Swapping side chains on a minibinder for a Suppressor of fused-like protein

The target was a Suppressor of fused-like domain-containing protein from Corynebacterium, possibly a single domain of it: MKRDDTIYWIDQLLPAELQTSDRVVTADLGDGQRVAVTVGFADVDTGLVTVEDGTDVRSELIIVGRATEQQLTSVLHAAWAAFEGGDLPAQPGTLLPQLDADLEGVSVAHGICVPPYLWGGEVPRVTEDERLTVLLQLVMLTDAEYAYAAEEGAAALQQALGEAGIDLLDWQR

The starting design was a 74-residue minibinder: KKIKFSFASSWKELLSEIKFKNKSKDQEKYSSLDDYYEELLKKKGEDIDDWLNIFIGGGAKKPDFKIPKDYYIN

The two are predicted to dock like this:
Amino acid sequence: MKRDDTIYWIDQLLPAELQTSDRVVTADLGDGQRVAVTVGFADVDTGLVTVEDGTDVRSELIIVGRATEQQLTSVLHAAWAAFEGGDLPAQPGTLLPQLDADLEGVSVAHGICVPPYLWGGEVPRVTEDERLTVLLQLVMLTDAEYAYAAEEGAAALQQALGEAGIDLLDWQR
Amino acid sequence: KKIKFSFASSWKELLSEIKFKNKSKDQEKYSSLDDYYEELLKKKGEDIDDWLNIFIGGGAKKPDFKIPKDYYIN
């Protein structure tokens, strides 16, 4: 999709007014919560195609947090650069270390890709003649959470976070 | 040029519809991502449904809002 088509798509998905910047749109969700979505990450080939006819499968990345617009944008740019480095599919379970180069005063440093959780488990998608684009969510992790996911797996991490009552939006945890 | 906005029922459904573009030798025997990850996770004693579902419906605190579907029209 073109930039304006992507912005239109995301604007239909979110309940708040979008602010646009270079390669990212953001919205204020209230109570310090912000959402950010990439605009143009769908142009990055992460090596996925449809089974039926080999149509390119692409993504835009979405992140939610009690964080500033600049912090969310910085993390999305870092994740984008990591996928441009190659060898990583943009899909649930993908671990992304060291997304924190431009972050200060936060406890999170790494990320994991997960199914988007804002739409009750359903996944926003766009079908075009030569491309299928889906949303993929990025969740930020502390050093300890990342190490646990890498060693014990994503399901074990989610169970541990649930038992501890960890707030995924809290970047000071 | 047609652009259709819609929803997949889940990422589990998407994994059954997606495959690697340039398969490695180990990936060639799997027809889709869900077959590949189901086998990979089974070797670790994990279930693909638990792996995907826990992040959506699991116990960690997440935003307590849900966007109504009528915000996206096709």

The site was broad. The binder's first strand paired with target V123 to T127, and its second ran along target G47 to V51. Its helices covered a largely nonpolar surface around target P92, P115 and V134, while a long loop crossed target Y117 to W119. All structures here, and all verdicts on whether binding rose, fell or held, came from computation rather than measurement. Each step made two binder swaps in the current lead, the best design so far.

Step 1 combined I56K and A60P. I56, in the third helix, had touched target P115 and G121, and A60, in the long loop, target L168. Predicted affinity was about the same, so the lead stayed. K56 found no stable partner, while P60 met target L29 and L118, perhaps offsetting the loss.

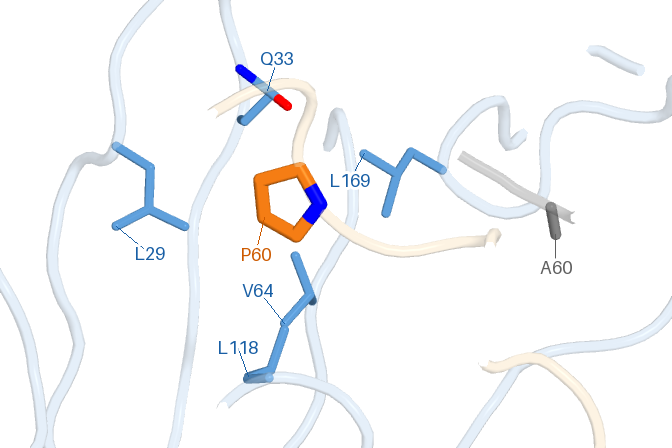
A60P near target L29, L118 and L169, with the old binder overlaid on the new pose, the old side chain gray, the new orange and target residues blue. Only one of the repeated predictions is pictured each time, with dashes for its possible hydrogen bonds; the text follows the consensus of the predictions, so the two can differ.

Step 2 put S6W and A8I in the first strand. S6 had hydrogen-bonded to target R125, and A8 had lain against R125 while pairing with the backbone of target V123. Computed binding went down sharply, and the pair was dropped. Both backbone bonds survived and both new side chains touched R125, so the contacts explain little, though added bulk may have strained the strand pairing.

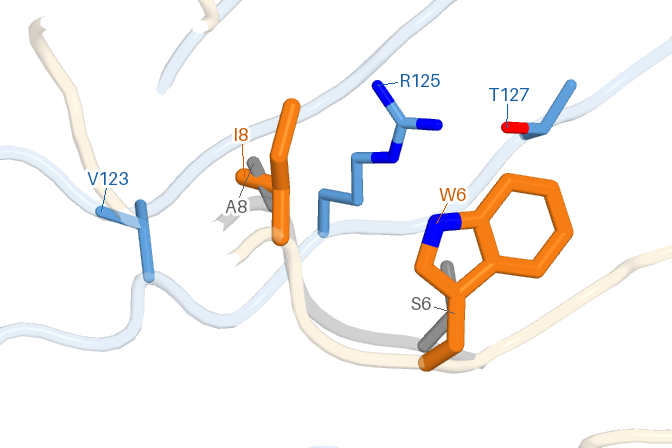
S6W and A8I beside target V123, R125 and T127.

Step 3 tried F65D and Y72L. Loop residue F65 had rested on target L29 and L118, whereas Y72, in the third strand, had no lasting contact. The pair was computed to be roughly neutral and was not kept. Neither new residue held the target, suggesting that the ring at 65 was dispensable in this design.

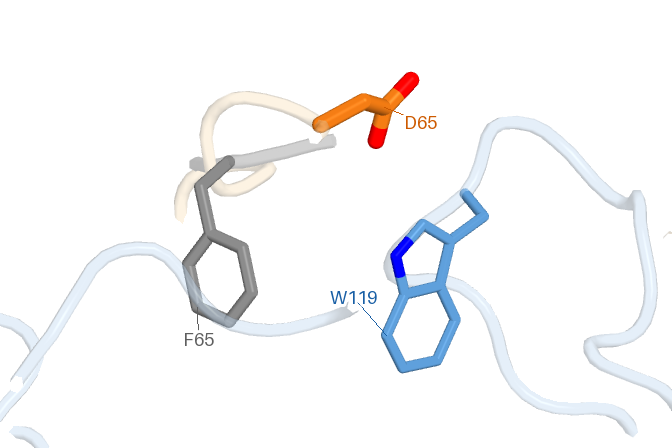
F65D near target W119, with the old binder overlaid on the new pose.

Step 4 made S10A and Y37R. S10, in a loop, had grazed target G121 and V123, while Y37, in the second helix, had lain against target Q91 and hydrogen-bonded to it. The variant was predicted to bind far worse and was discarded. It could not be placed reliably on the target, so its contacts are unknown. Losing the tyrosine is a plausible cause.

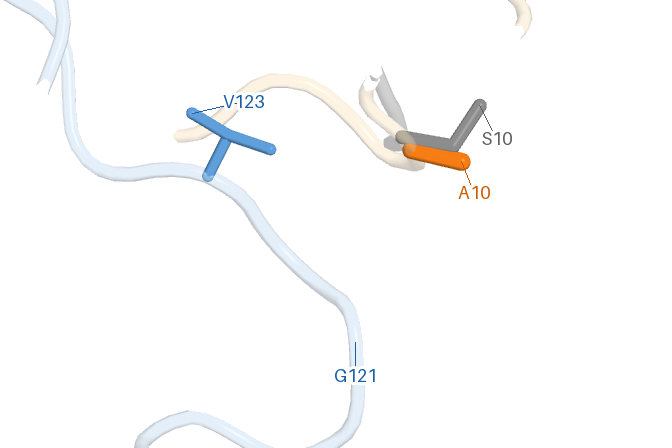
S10A near target G121 and V123.

Step 5 paired K2Y with F5W. K2 had skimmed target T127 to D129, and F5, in the first strand, had nestled against target Y8, W9 and V126. Computed binding hardly moved, and the lead stood. Y2 had no steady partner, while W5 kept target W9 and V126 and exchanged Y8 for Q12. Either aromatic ring apparently suited this patch.

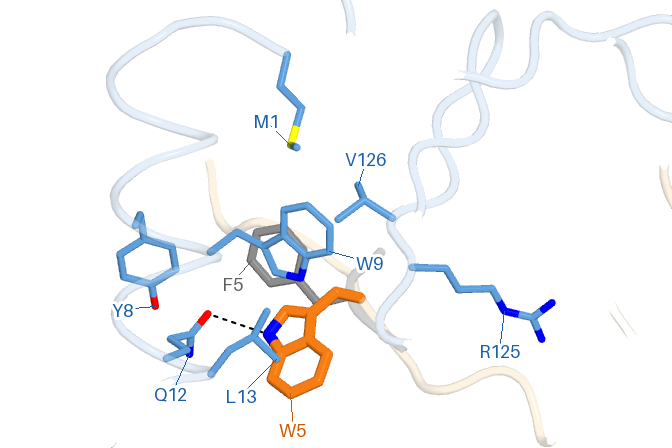
F5W among target Y8, W9, Q12 and V126.

Step 6 introduced S6D and L52I. S6 had hydrogen-bonded to target R125, and L52, in the third helix, had touched target P92. With predicted affinity essentially unchanged, neither was retained. In a shifted pose, D6 formed a salt bridge with R125 and I52 met target Y117 and G120. The charge pair may merely have replaced a comparable polar interaction.

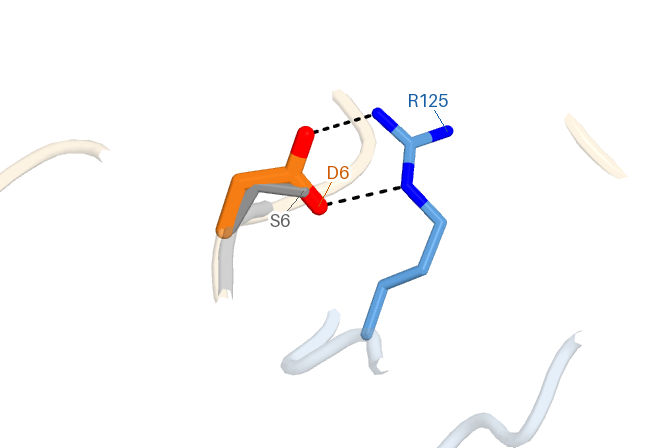
S6D beside target R125.

Step 7 tested A8W and F65Y. A8 had sat by target V123 and R125, and F65 on target L29 and L118. Predicted affinity was lower, and the pair was set aside. W8 kept alanine's contacts, Y65 moved to target W119, and binder W11 lost its hydrogen bond to the backbone of target L135. Since position 65 had tolerated aspartate, bulk at position 8 is the likelier cause.

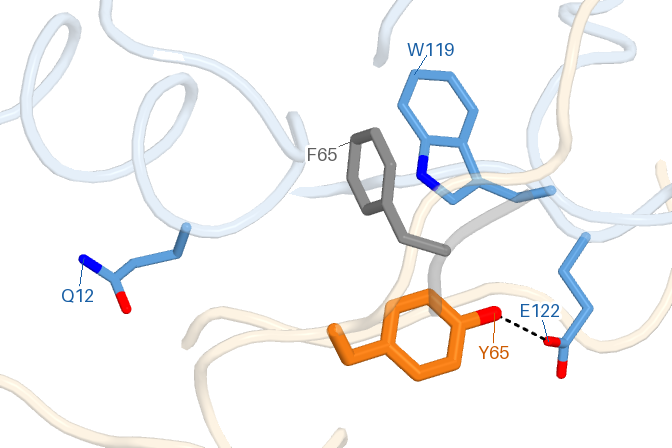
F65Y near target Q12, W119 and E122, with the old binder overlaid on the new pose.

Step 8 brought F7D and W11L. F7, in the first strand, had touched target L13, W119 and E122 to P124. W11, in the first helix, had lain among target P92, P115, V123, V134 and L136, bonding to the L135 backbone. The variant was predicted to bind about as well and did not replace the lead. The pose shifted: D7 made a backbone bond and a salt bridge with target R125, L11 kept P115 and V123, and binder S9 paired with V123. New polar bonds may have compensated for lost nonpolar burial.

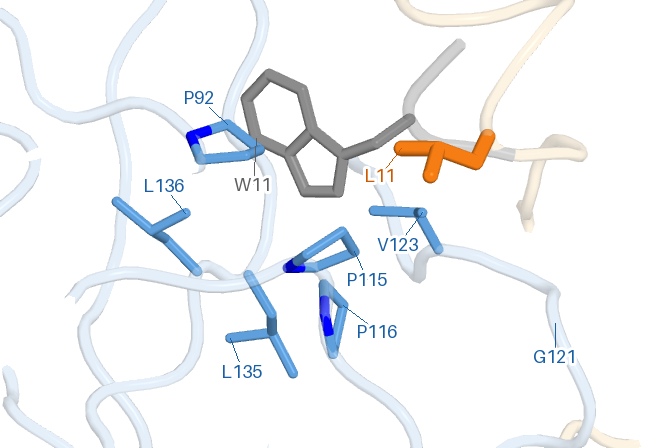
W11L among target P92, P115, V123 and L136.

Step 9 made K4V and G58N. K4 had paired with the backbone of target T127, and loop residue G58 had brushed target Q158. Computed binding stayed level, leaving the lead in place. V4 kept the backbone bond, which needs no particular side chain. The pose shifted, N58 bonded to the backbone of target I166, and binder Y37 lost its hydrogen bond to target Q91, so gains and losses perhaps cancelled.

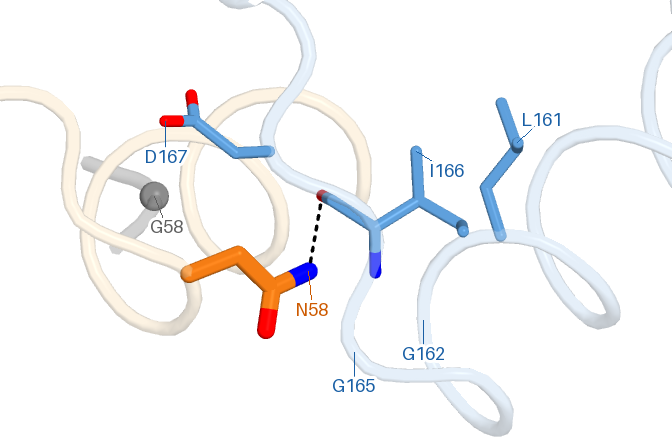
G58N near target G165, I166 and D167, with the old binder overlaid on the new pose.

Step 10 combined L14V and W51F. L14, in the first helix, had touched target V123 and V134, and W51, in the third, target P92 and G93. Predicted affinity was higher, and this became the current lead. V14 retained V134, F51 added target A154 to the old contacts, and binder W11 reached target Q91. Smaller nonpolar side chains may have let the helices settle more comfortably, though neither swap can be credited alone.

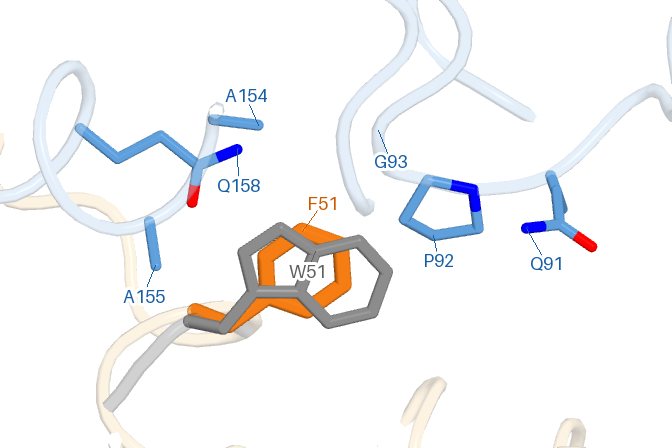
W51F among target P92, G93 and A154.

Step 11 tried F20N and G59A. F20, in the second strand, had covered target L48 and P89, while loop residue G59 had only fleeting contacts, including target D167 and L169. The pair was computed to be unfavorable and was dropped. N20 scarcely reached the old patch, and A59 just grazed target G162. A small polar amide probably could not replace a ring on that nonpolar surface.

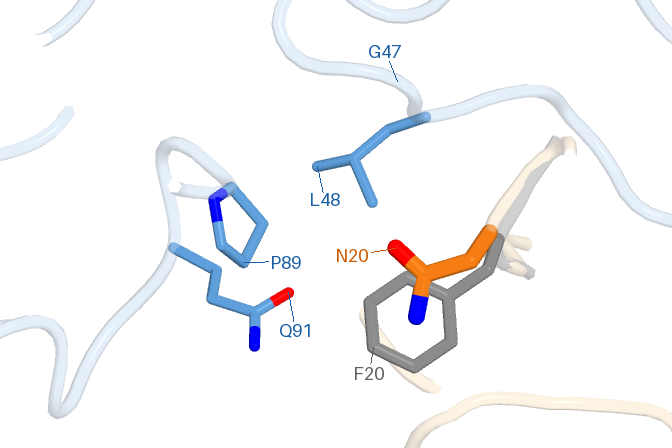
F20N near target G47, L48 and P89.

Step 12 made two loop swaps, S32N and I67K. S32 had brushed target V51, and in the current lead I67 lay against target Q12 and L13. Computed binding went up, and both were carried forward. N32 remained marginal, whereas K67 formed a salt bridge with target E122. Nearby, binder F65 gained a backbone bond to target L118, and binder P68 covered L13. The charge pair may have anchored the loop, although it was not tested alone.

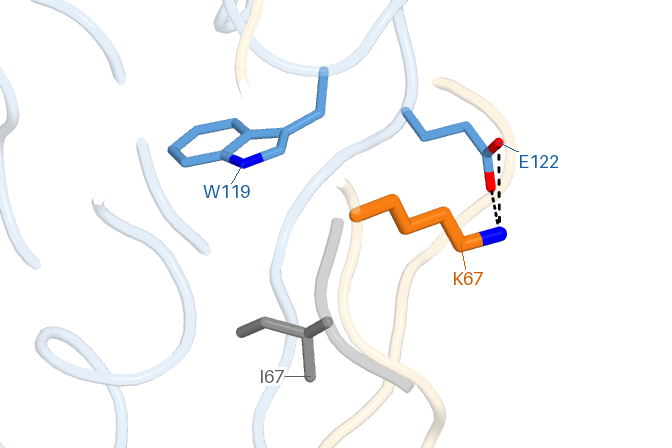
I67K near target W119 and E122, with the old binder overlaid on the new pose.

Step 13 paired W11T with K19V. W11 had occupied the surface around target P92, P115 and L136, while K19, in the second strand, had paired with target V49 and touched V51. The variant was predicted to bind worse and was not kept. T11 held only P115 and lost the bond to target L135, while V19 preserved the strand pairing. Threonine probably covered too little nonpolar surface; the larger leucine had been tolerated, though alongside F7D and in a shifted pose.

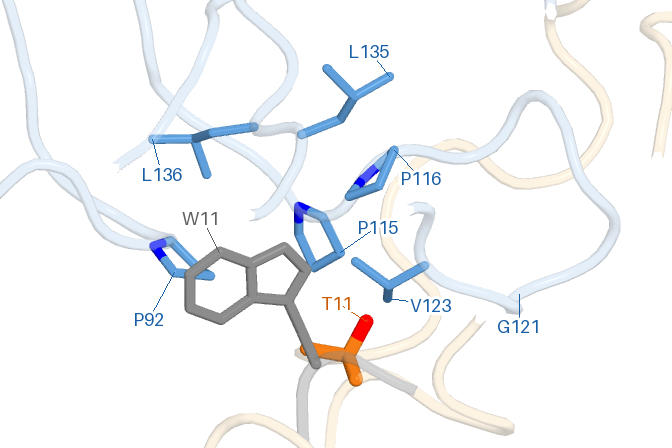
W11T among target P92, P115, L135 and L136.

Step 14 introduced A8G and E13V. A8 had paired with target V123, and E13, in the first helix, had lightly touched target R125. Predicted affinity was much lower, so the lead stood. G8 kept its backbone bond and V13 had no stable contact, but binder S6 and F7 lost hydrogen bonds to R125. Glycine may have loosened the strand, and removing an acid near the arginine may also have mattered.

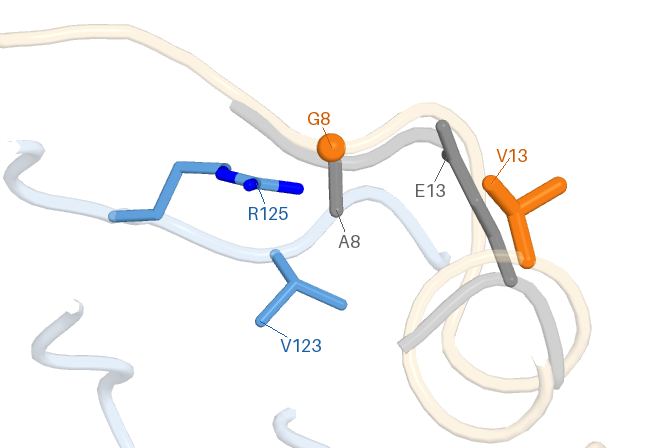
A8G and E13V beside target V123 and R125.

Step 15 tested E46I and D64K, both in loops. E46 had skimmed target E152, G153 and A155, and D64 target L118 to G120. The pair was computed to be favorable and entered the lead. I46 settled on A155, while K64 only brushed L118. Binder E13 gained a salt bridge to target R125, and the third helix traded some contacts for new ones at target Q158 and Q159. Nonpolar contact and less negative charge facing an acidic target could both have helped.

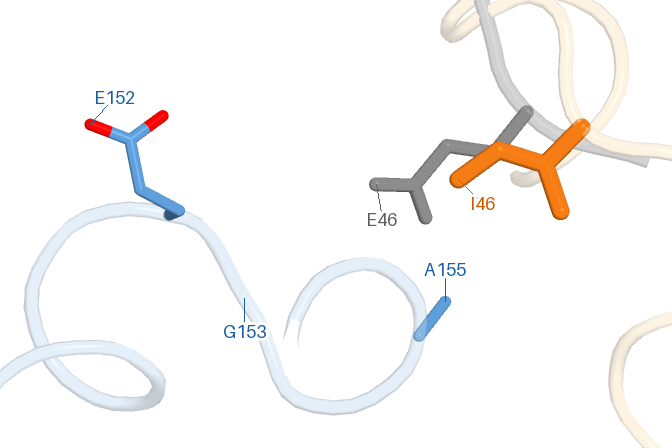
E46I near target E152, G153 and A155.

Step 16 brought F20K and E28K. F20 had rested on target L48 and P89, and loop residue E28 had no regular partner. Computed binding went down steeply, and the pair was discarded. K20 hardly reached the patch and K28 stayed clear of the target. As with asparagine, the likely cost was losing the ring's nonpolar cover.

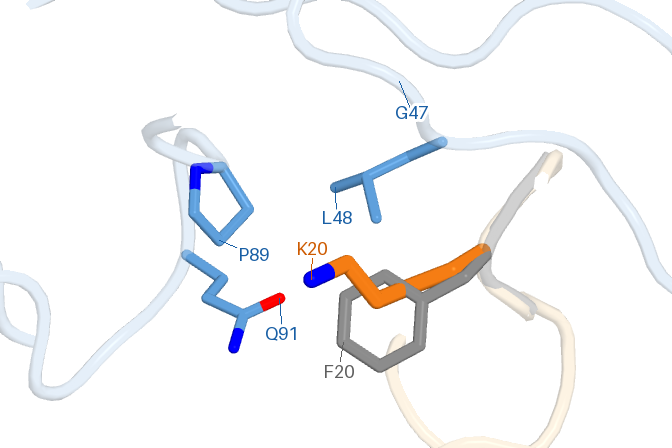
F20K near target G47, L48 and P89.

Step 17 combined Y37G and K62E. Y37 had leaned on and bonded to target Q91, and loop residue K62 had touched target Y117. The variant was predicted to bind far worse and was not adopted. G37 lost hold of the target, while E62 kept Y117 and added a hydrogen bond to it. Binder L52, I54 and F55 also lost contacts, so removing the tyrosine may have unsettled the helices.

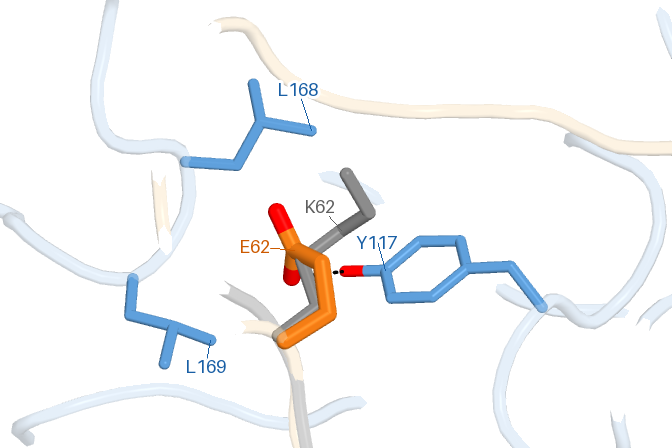
K62E near target Y117, L168 and L169.

The best design overall came from step 15. It carried L14V, S32N, E46I, W51F, D64K and I67K, had a confidently modelled interface, and was predicted to bind far better than the start.

Its sequence was: KKIKFSFASSWKEVLSEIKFKNKSKDQEKYSNLDDYYEELLKKKGIDIDDFLNIFIGGGAKKPKFKKPKDYYIN

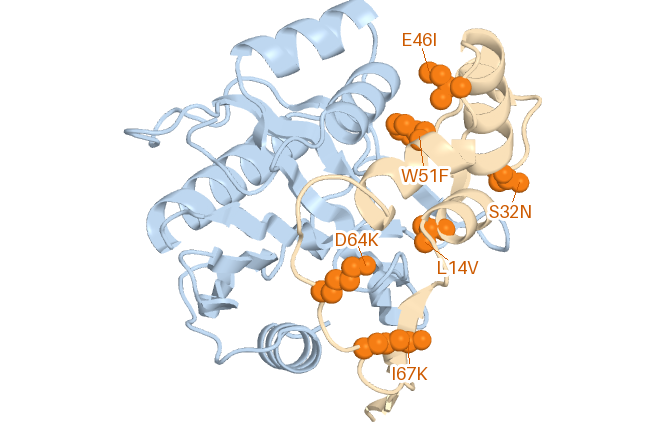
The whole final complex, with the target pale blue, the binder pale orange and side chains that differ from the start as orange spheres.

Because swaps came in pairs, lessons about single positions remain inferences. The predictions favor a binder whose strands pair with target V123 to T127 and G47 to V51, with alanine at binder position 8. They favor phenylalanine at 20 over target L48 and P89, a sizeable nonpolar residue at 11 by target P115, and tyrosine at 37 against target Q91, where the ring may matter more than the hydrogen bond. They also favor valine at 14 with phenylalanine at 51 and, each with its accompanying swap, lysine at 67 facing target E122 and isoleucine at 46 on target A155.

Binder positions 4, 5, 7, 56 and 65 touched the target yet accepted some substitution with little change in predicted affinity. What the predictions argue against is bulk or glycine at 8, polar or charged residues at 20, a residue as small as threonine at 11, and giving up the tyrosine at 37.